# Mutations in a minibinder against a PIN domain-containing protein

The target is a PIN domain-containing protein from Enterobacterales.

Target sequence: MLDTHALIWLAGEPEKLSSEAIAILSDDNNRFYFSSVSIQEIAIKTALNKSSFSIDAEAITKGLLSADYLELPMHATHAYNLADLPEMHQDPFDRMLVSQAKIEGLALITNDGNIIKYCSGYISVIECC

Starting binder: FEELRRFLRRSGPEGRREFRRFFRPGGPRRRRFLREARREARSSNFLERRQAKMMIGIFEALA

Predicted starting complex, target first:
Amino acid sequence: MLDTHALIWLAGEPEKLSSEAIAILSDDNNRFYFSSVSIQEIAIKTALNKSSFSIDAEAITKGLLSADYLELPMHATHAYNLADLPEMHQDPFDRMLVSQAKIEGLALITNDGNIIKYCSGYISVIECC
Amino acid sequence: FEELRRFLRRSGPEGRREFRRFFRPGGPRRRRFLREARREARSSNFLERRQAKMMIGIFEALA
């Protein structure tokens, strides 16, 4: 599963992805997911004029689906298992992505230092930069 | 593809109107985009083929 920043780089600035991330993304034995929560984050933060999130949410969604990336919808089981997360920062989008990765048995591709530091014993984490 | 990625970073109706002028039907920039997309879709590199599909999907969403 790619986190929100990894999706933005994949679609808009693929040269920023690490060689490790490129090697994983180039392996056709892997399946890659994007969360509907990441699309929500993009939409909200674009409306708030956050420069790193200024992305057309519909366009990136349709682009990802056309490239055979798999959508992971948010389910109630992802939400109520937030109580079981390790100590991490309070970003509600990051917390939901970690919960989804755990419940679905997916590795999370991220550059977030707090996720790497606090969640690596909880889920499999792959650094994207 | 880089022109398309710039429009991806422009949300809203004004950005989409500018996209439609820039990539107008029968225009040289639309033709260049389609040639690049066709070439990359035949690449031996799996990620390059997937990126071409992504750019086509983004183009259609903005059009």

All structures and binding effects are computational predictions, not experimental measurements.

## Round 1: Arg9→Glu + Ala61→Val

Binder Arg9 hydrogen-bonds to the backbone of target Gly12, and binder Ala61 rests against target Ala59 and Lys62. Predicted binding is flat against the starting binder, which remains the working design. Glu9 loses the Gly12 bond while Val61 adds contact with target Glu58, so the effects may be small or may cancel.

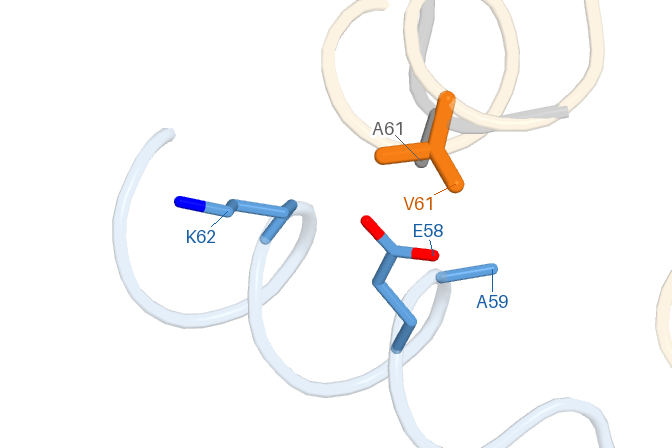
Ala61→Val, with the old side chain gray, the new one orange, and target Glu58, Ala59 and Lys62 blue. Each close-up shows one of several predicted models, with close polar atoms joined by dashes; the text counts only contacts that most of the models share.

## Round 2: Arg50→Leu + Met54→Asn

Binder Arg50 hydrogen-bonds to the backbone of target Ala67, and binder Met54 covers target Leu10, Ala11, Gly63, Ala67 and Tyr69. Predicted affinity is severely compromised, and the pair is dropped. No reliable bound arrangement emerges. Losing a hydrogen bond while placing an amide on a nonpolar patch is a plausible cause.

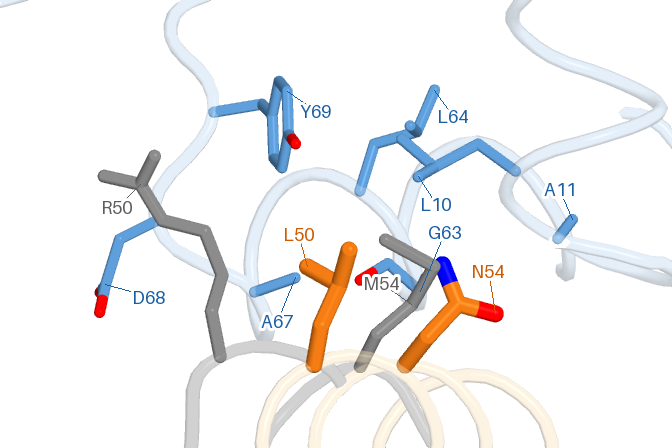
Arg50→Leu + Met54→Asn with target Leu10, Ala11, Ala67 and Tyr69.

## Round 3: Arg9→Glu + Lys53→Tyr

Binder Arg9 bonds to target Gly12, while binder Lys53 touches target Ala67 and forms a salt bridge with Asp68. With these mutations included, the binder is expected to track the working design closely, and neither is kept. Tyr53 retains only the Ala67 contact and Glu9 merely grazes the target, suggesting that both polar links are dispensable here.

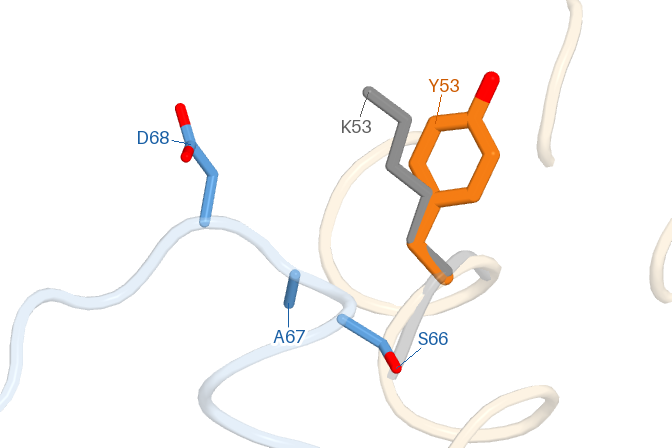
Lys53→Tyr with target Ser66, Ala67 and Asp68.

## Round 4: Arg9→Lys + Lys53→Arg

The same binder positions, facing target Gly12 and Asp68, now keep their positive charges. Our computational screen predicts essentially unchanged binding, so the working design stands. Lys9 exchanges the Gly12 hydrogen bond for a salt bridge with target Glu13, apparently an even trade, and Arg53 reproduces lysine's contacts.

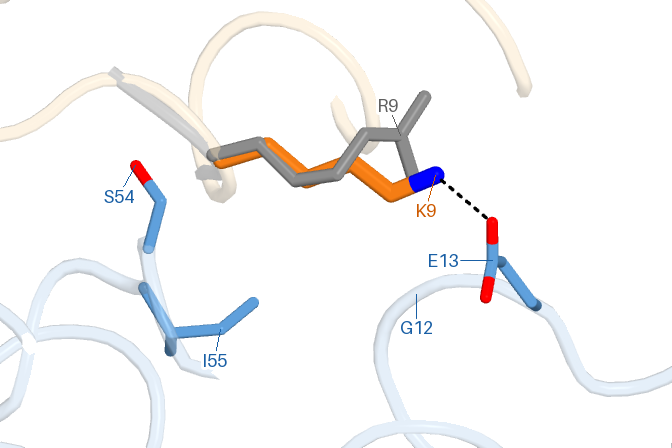
Arg9→Lys with target Gly12, Glu13, Ser54 and Ile55.

## Round 5: Phe46→Pro + Leu47→Tyr

At the start of binder helix 4, Phe46 lies against target Ser26, Asp27 and Asp28, and Leu47 against target Ile22, Leu25 and Ser26. With both mutations in place, predicted binding rises, and this becomes the working design.

Tyr47 keeps leucine's contacts and also reaches target Leu10. Binder Arg49 gains a salt bridge with target Asp28, and binder Arg50 moves its hydrogen bond to the backbone of target Leu25. The aromatic ring may fill the nonpolar surface better, and proline may steady the helix's first turn, but their contributions cannot be separated.

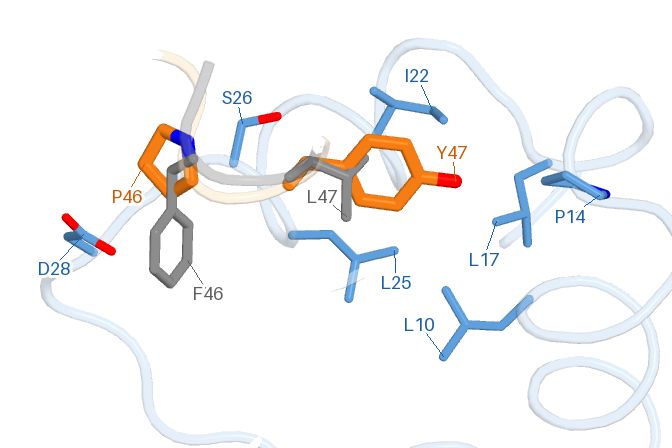
Phe46→Pro + Leu47→Tyr with target Leu10, Ile22, Leu25, Ser26 and Asp28.

## Round 6: Arg50→Leu + Gln51→Val

Binder Arg50 now bonds to target Leu25, pairs with Asp28 and touches Phe32 and Tyr69. Binder Gln51 hydrogen-bonds to the backbone of target Leu10. Predicted binding is down against the working design, which is retained. Leu50 keeps only Tyr69 and Val51 has no lasting contact, probably because these shorter, nonpolar side chains cannot replace the polar links.

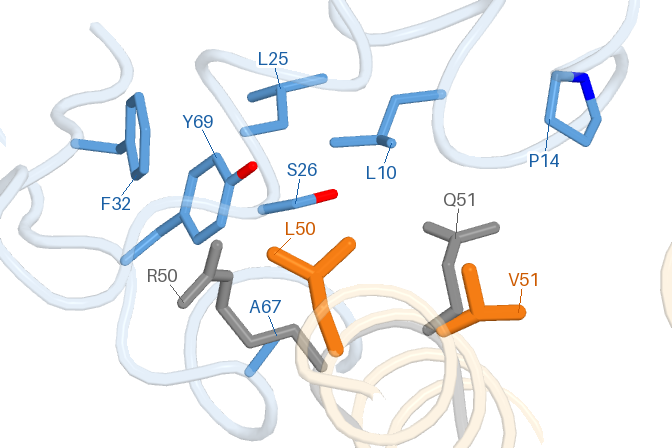
Arg50→Leu + Gln51→Val with target Leu10, Leu25, Phe32 and Tyr69.

## Round 7: Arg5→Val + Tyr47→Ile

In binder helix 1, Arg5 hydrogen-bonds to the backbone of target Ala11 and touches Gly12 and Pro14. Binder Tyr47 spans target Leu10, Ile22, Leu25 and Ser26. Modelled affinity is compromised, and the pair is discarded. Val5 reaches only Gly12 and Ile47 only Leu25, suggesting that these branched residues are too short.

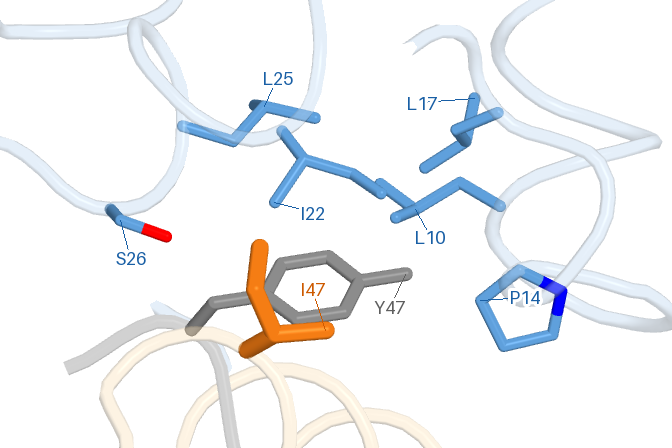
Tyr47→Ile with target Leu10, Ile22, Leu25 and Ser26.

## Round 8: Glu40→Asp + Asn45→Arg

Glu40, in binder helix 3, has no stable target contact, and binder Asn45, in the following loop, only brushes target Ser26. A binder carrying both mutations is expected to match the working design, which stays. Neither new residue engages the target, which likely explains the indifference.

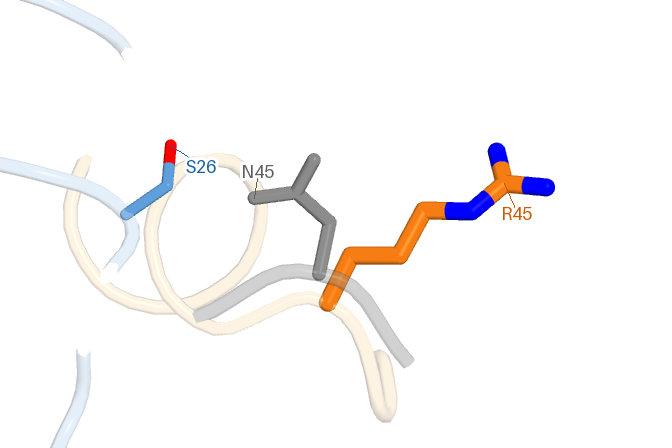
Asn45→Arg with target Ser26.

## Round 9: Arg10→Lys + Arg50→His

Binder Arg10 is a loop residue without a regular target partner, whereas binder Arg50 holds target Leu25 and Asp28. The screen predicts weaker binding, and neither mutation advances. Lys10 stays unengaged and His50 makes only glancing contacts. Histidine, shorter and mostly uncharged, is the likelier cause.

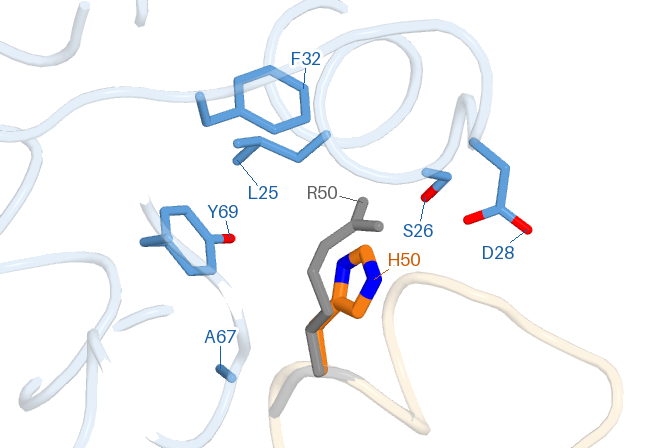
Arg50→His with target Leu25, Asp28, Ala67 and Tyr69.

## Round 10: Arg16→Lys + Arg50→Leu

Arg16, in binder helix 2, forms salt bridges with target Asp56 and Glu58, as binder Arg50 does with target Asp28. With the pair in place, computed binding falls, so both arginines stay. Lys16 bridges only Asp56, and Leu50 touches only target Tyr69. Reduced charge pairing at both sites may contribute.

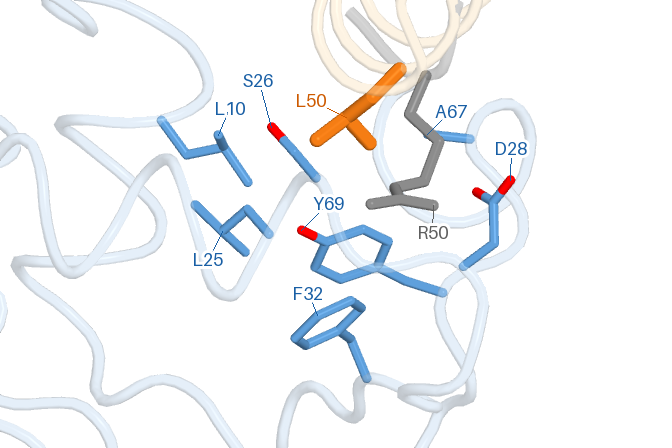
Arg50→Leu with target Leu25, Asp28, Phe32 and Tyr69.

## Round 11: Asn45→Gln + Gln51→Val

Binder Asn45 skims target Ser26, and binder Gln51 bonds to target Leu10. Predicted binding is down against the working design, and the pair is set aside. Neither replacement maintains a target contact. Since position 45 tolerates a change in round 8, lost contact with Leu10 is the more probable explanation.

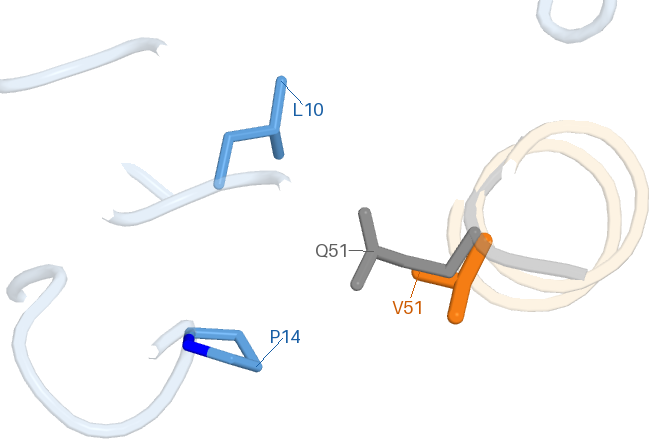
Gln51→Val with target Leu10 and Pro14.

## Round 12: Ser11→Ala + Arg29→Ala

Binder Ser11 sits in a loop against target Asp56, while Arg29, in binder helix 3, has no persistent target contact. Predicted affinity is improved, and both mutations enter the working design.

Binder Ala11 lightly touches target Thr46, Ser54, Ile55 and Asp56, and Ala29 remains unengaged. Binder Arg5 gains packing against target Ala11, and binder Asn45 a hydrogen bond to target Ser26. The binder may settle slightly differently, but contacts at the mutated positions do not explain the gain.

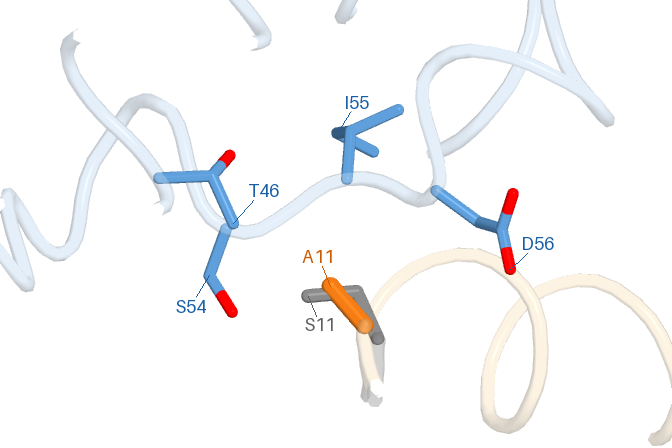
Ser11→Ala with target Thr46, Ser54, Ile55 and Asp56.

## Round 13: Met54→Glu + Ala61→Gln

Binder Met54 covers target Leu10, Ala11, Gly63, Leu64 and Ala67, and binder Ala61 meets target Ala59 and Lys62. With these mutations included, the binder is expected to fall far short of the working design, which stands. The binder shifts, leaving Glu54 just grazing Ala67 and Gln61 disengaged. As in round 2, the nonpolar patch seems to reject a polar residue, though the bulkier Gln61 may also matter.

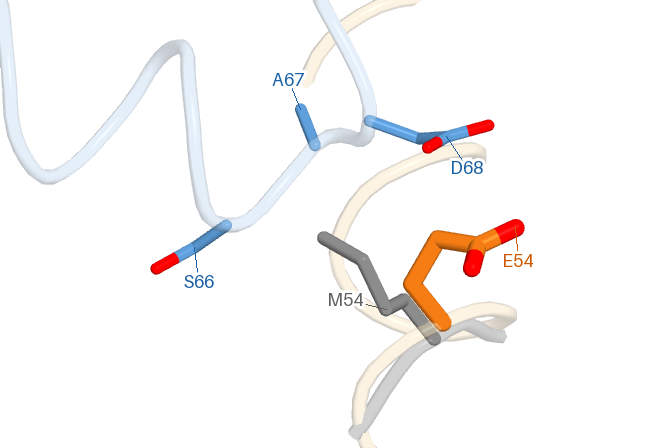
Met54→Glu, with the old binder laid onto the new pose, beside target Ser66, Ala67 and Asp68.

## Round 14: Arg5→Ile + Lys53→Arg

Binder Arg5 bonds to the backbone of target Ala11, and binder Lys53 pairs with target Asp68. The screen predicts much weaker binding, and the pair is dropped. Ile5 touches only target Gly12, to which binder Arg9 no longer bonds. Arg53 keeps its contacts and is tolerated in round 4, which points to the loss of Arg5.

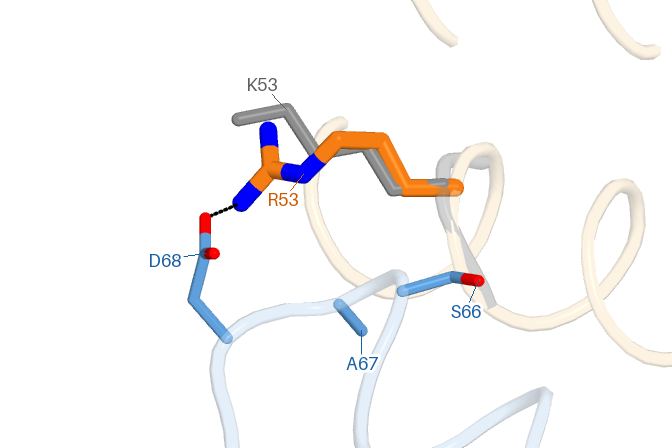
Lys53→Arg with target Ser66, Ala67 and Asp68.

## Round 15: Leu8→Tyr + Gly57→Leu

Binder Leu8 nestles among target Ala11, Ile55, Ala59 and Ile60, its backbone bonded to that of Asp56. Binder Gly57 skims target Lys62, Gly63 and Ser66. With both mutations in place, predicted binding falls sharply, and neither is kept.

Tyr8 loses Ala59, Ile60 and the Asp56 bond, reaching target Gly12 and Phe53 instead, while Leu57 presses against glycine's former neighbours. Either larger side chain may prevent close seating.

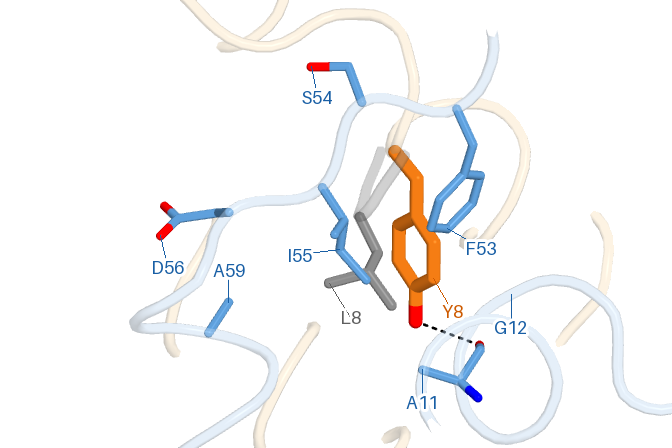
Leu8→Tyr with target Ala11, Gly12, Phe53, Ile55 and Asp56.

## Round 16: Arg9→Leu + Arg50→Trp

Binder Arg9 bonds to target Gly12, and binder Arg50 to target Leu25 and Asp28. Predicted binding is far down against the working design, which is retained. Leu9 takes up contacts typical of Leu8, with target Ala11, Ala59 and Ile60, suggesting that helix 1 slips out of register. Trp50 hydrogen-bonds to target Tyr69 but cannot replace the salt bridge.

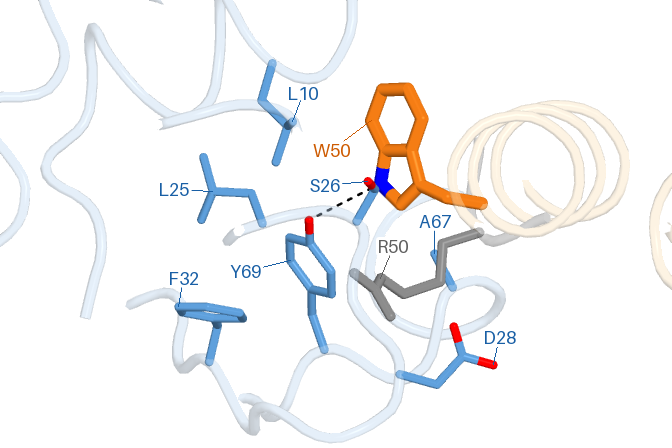
Arg50→Trp with target Leu10, Ser26, Asp28 and Tyr69.

## Round 17: Arg5→Lys + Arg50→Leu

Binder Arg5 and Arg50 hydrogen-bond to the target backbone at Ala11 and Leu25, respectively. Computed affinity is heavily compromised, so both arginines stay. Lys5 touches only target Gly12, and Leu50 only target Tyr69. Charge alone appears insufficient at position 5, where arginine's guanidinium group offers more reach and more hydrogen-bond donors.

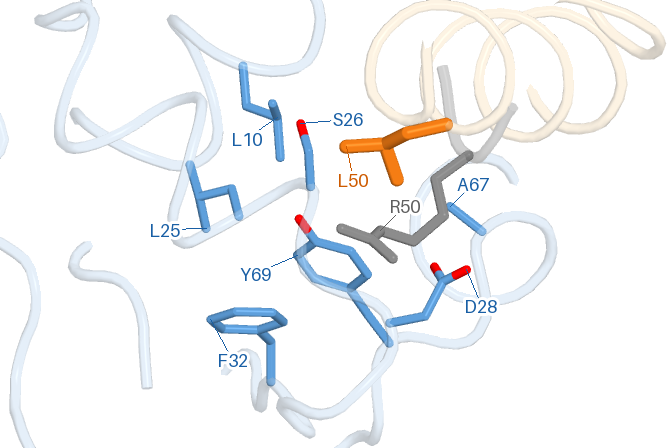
Arg50→Leu with target Leu25, Asp28, Phe32 and Tyr69.

## Round 18: Arg6→Tyr + Gln51→Met

Binder Arg6 has no lasting target contact, and binder Gln51 bonds to the backbone of target Leu10. With both mutations included, the binder is expected to outbind the working design, and it takes over that role.

Met51 lies against Leu10, Tyr6 stays unengaged, and binder Ala11 gains a backbone hydrogen bond to target Ser54. Methionine may be long enough to replace glutamine's bond with nonpolar packing, unlike valine, although a contribution from Tyr6 cannot be excluded.

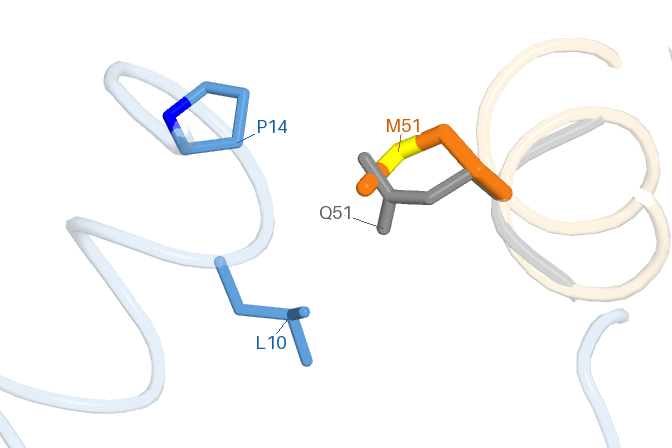
Gln51→Met with target Leu10 and Pro14.

## Round 19: Leu8→Ala + Tyr47→Leu

Binder Leu8 contacts target Ala11, Ala59 and Ile60, and binder Tyr47 covers target Leu10, Ile22, Leu25 and Ser26. The screen predicts much weaker binding, and the pair is discarded. Ala8 keeps only its backbone bond to target Asp56, and Leu47 no longer reaches Leu10. Both nonpolar sites are probably underfilled.

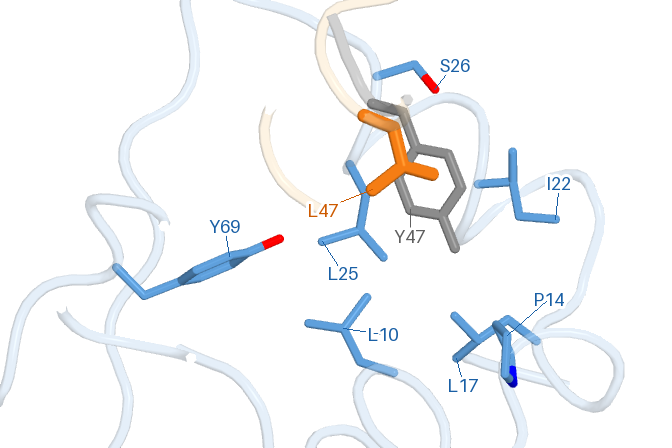
Tyr47→Leu with target Leu10, Ile22, Leu25 and Ser26.

## Final design

The round 18 design is the best overall, with predicted binding far above the start. It carries Arg6→Tyr + Ser11→Ala + Arg29→Ala + Phe46→Pro + Leu47→Tyr + Gln51→Met, and its interface is modelled with confidence.

Final binder: FEELRYFLRRAGPEGRREFRRFFRPGGPARRRFLREARREARSSNPYERRMAKMMIGIFEALA

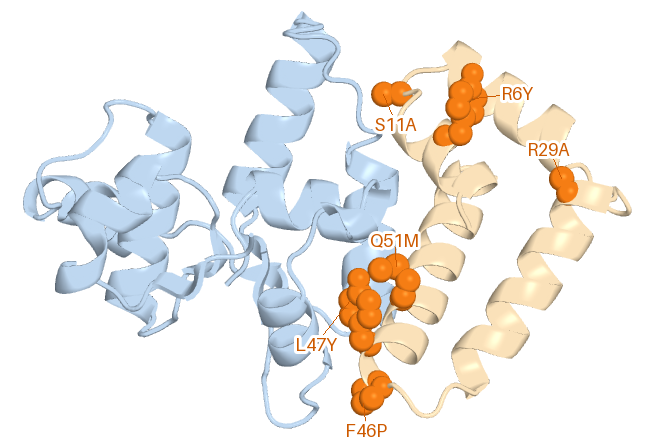
The final complex, with the target pale blue, the binder pale orange and side chains that differ from the start as orange spheres.

## What the target wants from a binder

The predictions favor well-fitted nonpolar packing: binder Leu8 against target Ala11, Ala59 and Ile60, and an aromatic Tyr47 with long, flexible Met51 and Met54 around target Leu10. They also favor arginine at binder position 5, for the backbone of target Ala11, and at 50, for target Leu25 and Asp28. Binder Arg16 and Arg49 add salt bridges to acidic target residues, and Pro46 and Ala11 in the binder accompany predicted gains. Binder positions 9, 45 and 53 tolerate some variation.

The predictions disfavor shorter side chains at binder positions 5 and 47, any tested replacement of Arg50, valine at 51, polar residues at 54, and much smaller or larger residues at 8. Because every mutation is tested in a pair, these single-position preferences remain inferences.